# Shaping a minibinder against a MarR family regulator

The target was a MarR family winged helix-turn-helix transcriptional regulator from Lactobacillaceae: MDEQVINTISQTISKIRAQHNNVHGSQEQQWMEKHVTDHQLKEIVPKLSIIAFHILSAIEDDEQTGIQIAKELNVTRGGITRAAKKLIQYDLVRTNQHPDDKKKIYYSLTESGRSLALLHDQLHQTIQSTLVNQLTAKYSQDELQTVSQFLTDLYRLEGEL

We began with this 90-residue minibinder: NYFAFQIFNQLRQARRKVRKAAEKSGGKGKKAVKELEKAFDDLMDAVTDYNEDVKKTGENPDTFAQAQALLERLYRLKREAQELVELLQQ

Here is the predicted structure of the unmutated complex.
Amino acid sequence: MDEQVINTISQTISKIRAQHNNVHGSQEQQWMEKHVTDHQLKEIVPKLSIIAFHILSAIEDDEQTGIQIAKELNVTRGGITRAAKKLIQYDLVRTNQHPDDKKKIYYSLTESGRSLALLHDQLHQTIQSTLVNQLTAKYSQDELQTVSQFLTDLYRLEGEL
Amino acid sequence: NYFAFQIFNQLRQARRKVRKAAEKSGGKGKKAVKELEKAFDDLMDAVTDYNEDVKKTGENPDTFAQAQALLERLYRLKREAQELVELLQQ
Repeated sequence: MDEQVINTISQTISKIRAQHNNVHGSQEQQWMEKHVTDHQLKEIVPKLSIIAFHILSAIEDDEQTGIQIAKELNVTRGGITRAAKKLIQYDLVRTNQHPDDKKKIYYSLTESGRSLALLHDQLHQTIQSTLVNQLTAKYSQDELQTVSQFLTDLYRLEGEL
Repeated sequence: NYFAFQIFNQLRQARRKVRKAAEKSGGKGKKAVKELEKAFDDLMDAVTDYNEDVKKTGENPDTFAQAQALLERLYRLKREAQELVELLQQ
């Protein structure tokens, strides 16, 4: 009984991790595609990587350099450059250089880019609130605190091995 | 890094809610808004530092504790932001 429950939990953790790698990106693209009202943007959404959407969010409030975005997202500069190229191609991002530093390229949103950034923000708010609402409807706060402590203990135990 | 993105995303959402409420209030609570926005920036910097630490050392018990502290700060700031929004809407 006790061994079976622990093994079931461990197997489920592995499946959740695999699910994040394979399924969430597709579900996020489908949600975005369904909720975009602009016809031209609707065709672009399936062609954008998750990194591209994260770039849109990162520059939503202020323009940033590729180095700053790479640091924030913990992604290589090459990955930022490649995703930004697509964003520029689709008129979602524009570049700017300041007169005093021609070596630094800043990325900022176009109006279309801002539309997608805001929608992407709404997606994440919806995902988070849906998960929180469904889980807190099913489990008490004490039960969720126990799960949290269990996962923390498991992490520490595995790190000691 | 999905952990960092989620924190940044939630902080940006909270900041926009605070700015919108402050704008509708005609600038009421200007000092409190400024202090909260500084706290948002400080947490974003701390998340960036966490990313650099993980890049340097990999995940370990110290970076795990650091991540837990960042989450606690995030939810404290989100709570403070919501309270400020409610105050500004009175």

The binder's first helix lay across the target's His54, His120 and His124 and reached an acidic patch formed by Glu60, Asp61 and Asp121. Its second helix met the target's Lys71 and Asn74, and its third met Thr152 and Tyr155.

All structures and outcomes here were computed, and none was checked by experiment. Each design was compared with the best one so far, the incumbent, and changes always refer to the binder.

## The first and third helices

Given Phe8Ser, Arg16Tyr and Phe64Tyr together, the binder was predicted to bind worse. Phe8 had rested against the target's Glu72, Arg16 had formed salt bridges with the acidic patch, and Phe64 had packed on Thr152 and Tyr155. Losing the positive charge was a plausible cost, but the variant had no reliable pose, and no single change could be blamed.

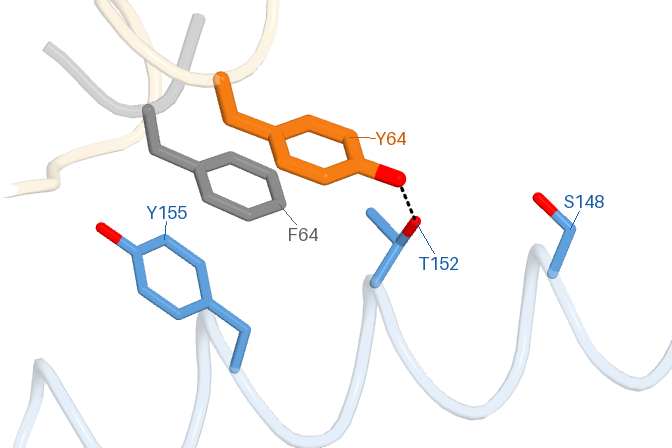
Phe64Tyr beside the target's Ser148, Thr152 and Tyr155, with the old side chain gray, the new one orange and target residues blue. Only one of the repeated predictions is pictured each time, with dashes for its possible hydrogen bonds; the text follows the consensus of the predictions, so the two can differ.

The predicted effect of Arg15Glu, judged against the incumbent, was a reduction in binding. The arginine had paired with the target's Asp61. The variant could not be placed with confidence, but reversing the charge presumably turned attraction into repulsion.

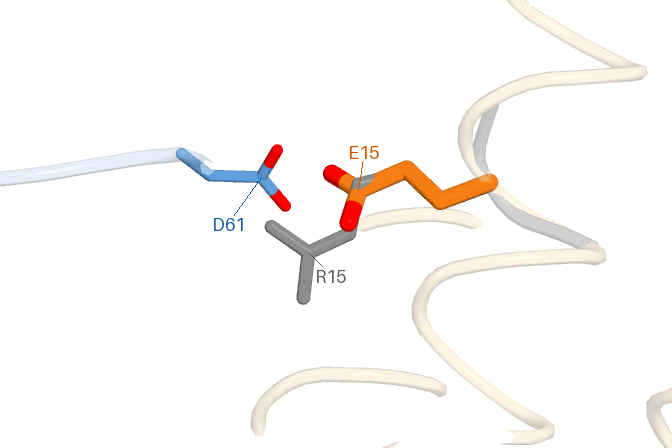
Arg15Glu near the target's Asp61, overlaid on the incumbent's pose.

In this binder, Gln6Lys reduced modelled binding. Gln6 had hydrogen-bonded to the target's His124, and the lysine variant found no convincing pose. An amide can both donate and accept hydrogen bonds, whereas charged lysine only donates, which may have suited the histidine less.

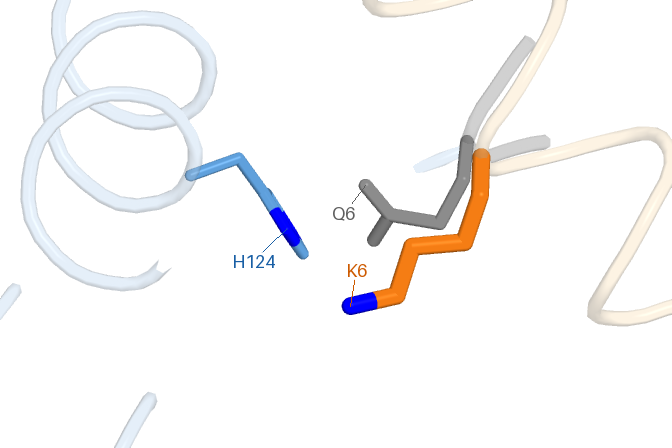
Gln6Lys near the target's His124, overlaid on the incumbent's pose.

In our computational screen, Phe64Trp was predicted to weaken binding. With this change alone, the binder's placement became uncertain. Perhaps the spot against the target's Thr152 and Tyr155 suited a plain phenyl ring better than a larger, partly polar one, a reading that would also fit the earlier tyrosine.

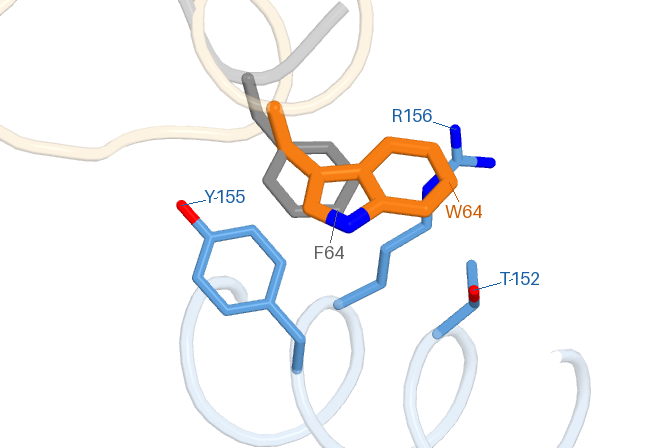
Phe64Trp with the target's Thr152, Tyr155 and Arg156.

Taken on its own, Phe8Glu appeared to disfavor binding in the prediction. It removed the ring lying against the target's Glu72, as serine had, and probably brought like charges together as well. No dependable pose emerged, so the starting design remained the incumbent.

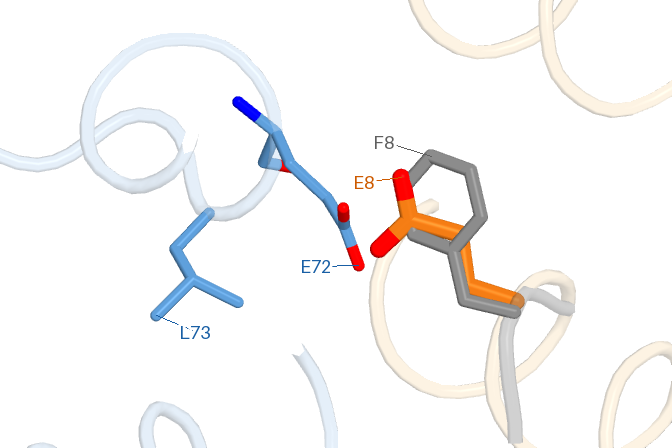
Phe8Glu near the target's Glu72 and Leu73, overlaid on the incumbent's pose.

## The edges of the site

Predicted affinity for the Asn1Ser and Pro61Leu variant went up, and it became the incumbent. Ser1 kept the backbone hydrogen bond to the target's Leu73. Where Pro61 had only grazed the target's Tyr155, leucine packed on both Tyr155 and Arg156. The binder's Tyr2 also settled against the target's His124. Leucine's longer nonpolar reach was an appealing explanation, though it was never tested alone.

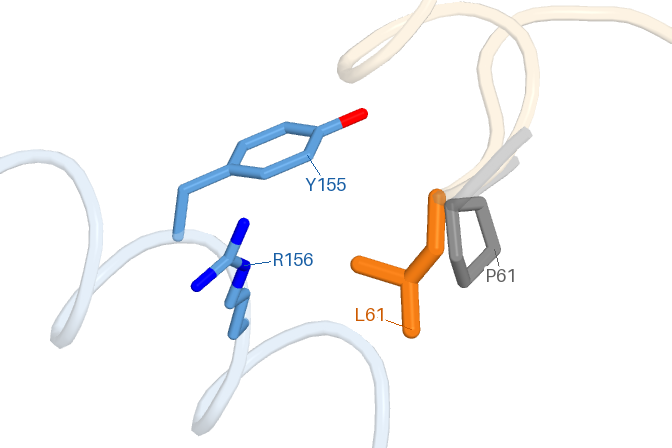
Pro61Leu with the target's Tyr155 and Arg156.

With Ser1Arg and Phe8Tyr, the binder was expected to bind far worse. Ser1 had held the target's Leu73 through its backbone, and Phe8 had covered Glu72. A long charged side chain or an added hydroxyl might have crowded this corner, but without a trustworthy pose we could not tell which.

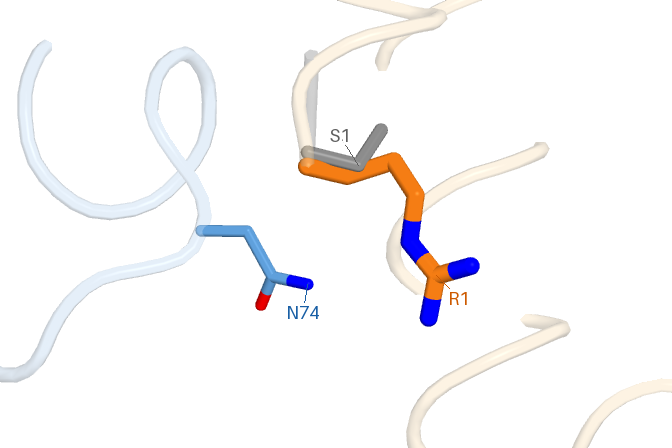
Ser1Arg beside the target's Asn74.

The computed effect of Asn51His with Tyr75Lys was a large reduction in binding, and the pose became doubtful. In the incumbent, Asn51 hydrogen-bonded to the backbone of the target's Lys71 and Glu72 and packed on Asn74, while Tyr75 merely brushed Gln128. Replacing that compact amide with a ring seemed the likelier cost, although the changes were not separated.

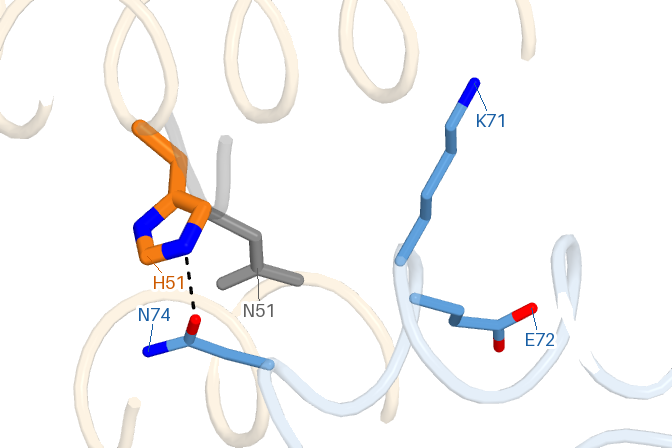
Asn51His with the target's Lys71, Glu72 and Asn74.

Together, Gln6Leu, Asn60Phe and Leu61Ile reduced predicted binding and left the binder's position unresolved. Leucine could not reproduce Gln6's hydrogen bond to the target's His124. Asn60 had made a backbone hydrogen bond to the target's Tyr155, and Leu61 had packed on Tyr155 and Arg156. A bulky ring in the loop, or isoleucine's earlier branching, might have disturbed either contact.

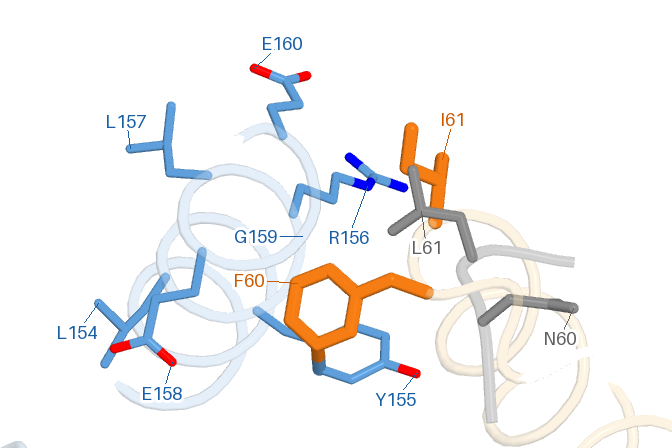
Asn60Phe and Leu61Ile beside the target's Leu154 through Glu160.

## Around the target's histidines

Ala4Val, Phe5Met and Asn51Tyr were jointly predicted to weaken binding sharply. Ala4 had hardly reached the target's Glu72, but Phe5 had nestled among His54, Ser57, His120 and His124, where flexible methionine might replace a flat ring poorly. Tyrosine also removed the Asn51 amide that bonded to the target's backbone. No credible pose was available to apportion the loss.

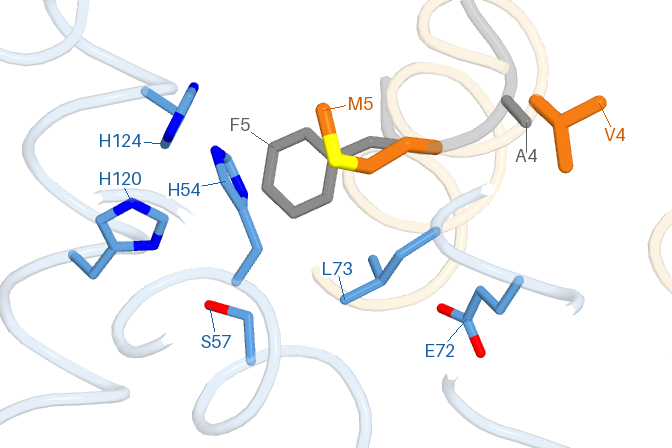
Phe5Met and Ala4Val with the target's His54, Ser57, Glu72, Leu73, His120 and His124.

Taken as a pair, Ala4Ser and Asn9Trp appeared to favor binding in the model, and both were carried forward. Asn9 had only skimmed the target's Asp121 and His124. Tryptophan packed on both and on Gln125, and hydrogen-bonded to Asp121, as its broad ring and NH group allow. Ser4 made only glancing contacts, so tryptophan probably contributed more. In exchange, the binder's Arg12 lost its packing on the target's Ala58, and Gln13 let go of the target's Gln125.

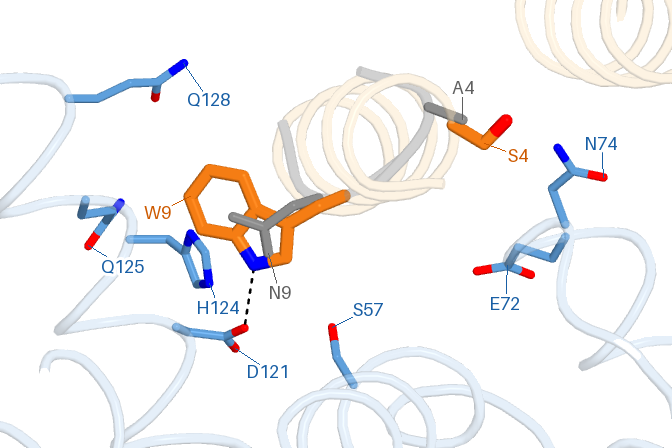
Asn9Trp and Ala4Ser with the target's Ser57, Glu72, Asn74, Asp121, His124, Gln125 and Gln128.

Predicted affinity for the Trp9Lys, Asn60Met and Leu61Glu variant went down steeply, with no secure pose. Asn60 had by then been only lightly touching the target's Tyr155. The other changes put charges in place of Trp9, against the target's Asp121 and His124, and Leu61, against Tyr155 and Arg156. Opposite charges were nearby for both, yet apparently could not make up for the lost packing.

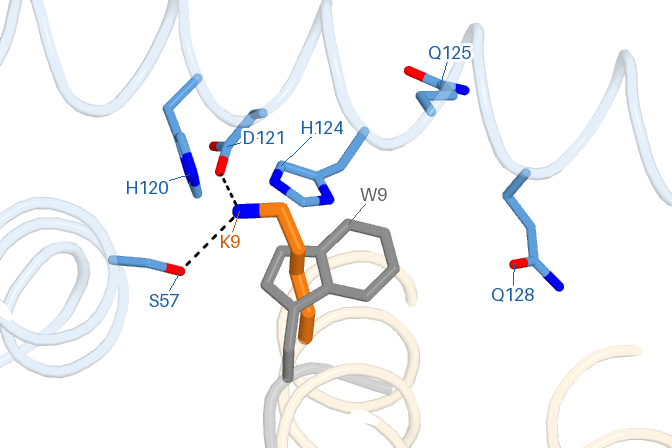
Trp9Lys with the target's Ser57, His120, Asp121, His124, Gln125 and Gln128.

Given Phe5Leu alone, the binder was predicted to bind worse. Leucine kept the target's His54 and Leu73 and picked up Ile50, but lost Ser57, His120 and His124. The pose shifted: the binder's Tyr2 moved from the target's His124 to Ile50, and Ser1 lost its bond to Leu73. New contacts from Gln6 to the target's Glu28 and from Phe8 to Leu73 did not compensate. This suggested that the ring held the helix in place, in keeping with the methionine design.

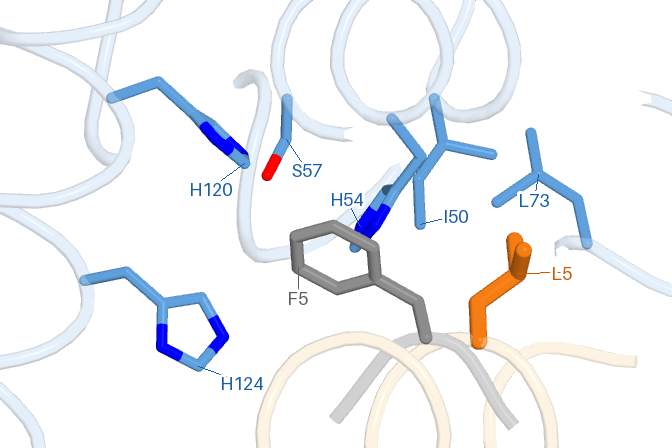
Phe5Leu with the target's Ile50, His54, Ser57, Leu73, His120 and His124.

## The second helix and its neighbors

The predicted effect of Thr48Val was an improvement, making this design the incumbent. Both side chains packed on the target's Lys71. Valine swaps a hydroxyl for a methyl at nearly the same size, which may have suited the lysine's hydrocarbon stem. The binder's Arg12 also regained its packing on the target's Ala58, for no evident local reason.

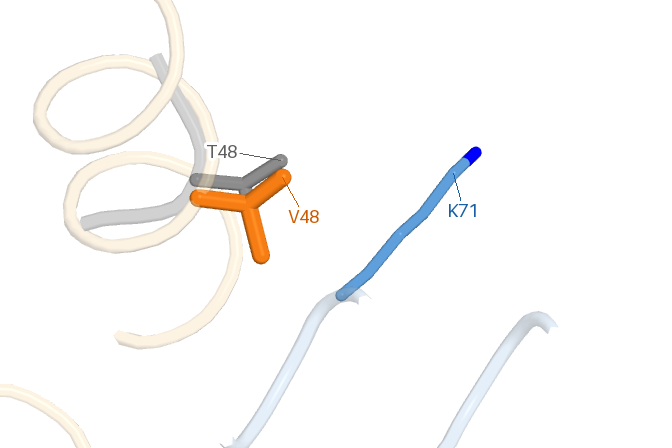
Thr48Val against the target's Lys71.

In this binder, Gln13Val, Lys55Met and Ala65Asp together boosted modelled binding, and all were kept. Val13 gave up a faint contact with the target's Asp121, and Met55, like the lysine, just grazed Asn74. Ala65 had made no lasting contact, whereas Asp65 formed a salt bridge with the target's Arg156. The binder's Asn51 also recovered its bonds to the backbone of the target's Lys71 and Glu72, which had lapsed along the way. The salt bridge was the most direct explanation, but was not isolated.

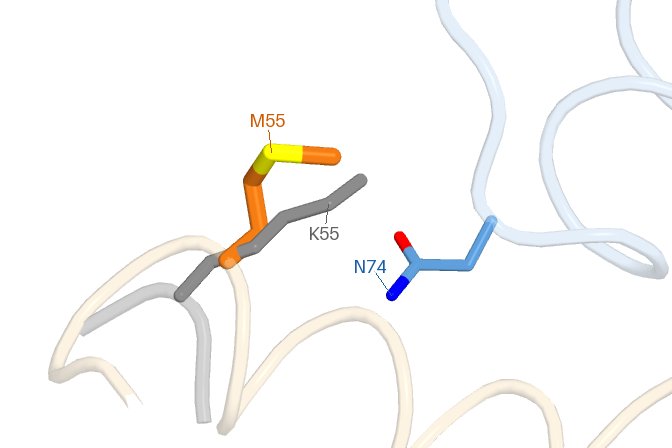
Lys55Met near the target's Asn74.

## What this target wants

That design was the best overall, with a confidently modelled interface and predicted binding far better than at the start. It carried Asn1Ser, Ala4Ser, Asn9Trp, Gln13Val, Thr48Val, Lys55Met, Pro61Leu and Ala65Asp.

Its sequence was: SYFSFQIFWQLRVARRKVRKAAEKSGGKGKKAVKELEKAFDDLMDAVVDYNEDVMKTGENLDTFDQAQALLERLYRLKREAQELVELLQQ

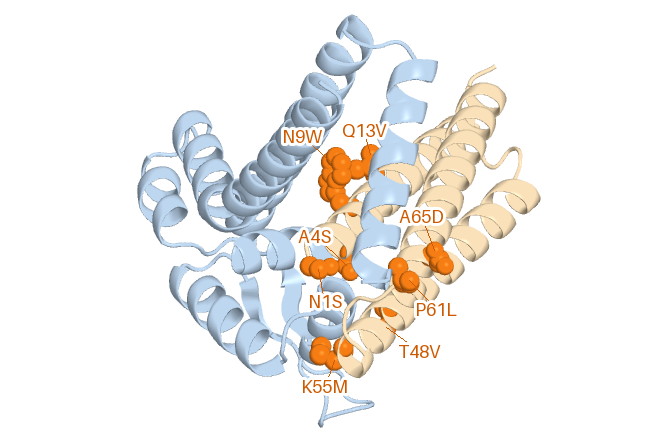
The whole final complex, with the target pale blue, the binder pale orange and side chains that differ from the start as orange spheres.

On the first helix, the predictions favored phenylalanine at position 5 among the target's histidines, phenylalanine at 8 against Glu72, and an amide at 6 for His124. Arginines at 12, 15 and 16 met the target's acidic side chains. On the second helix, they favored small, nonpolar valine at 48 against the target's Lys71. On the third, they favored phenylalanine at 64 against Thr152 and Tyr155.

With less certainty, because these were only tested alongside other changes, they favored tryptophan at 9 over the target's Asp121 and His124, asparagine at 51 for the backbone of Lys71 and Glu72, and leucine at 61 and aspartate at 65 beside Arg156.

They disfavored acidic side chains at binder positions 8 and 15, lysine at 6, a non-aromatic side chain at 5 and a larger ring at 64.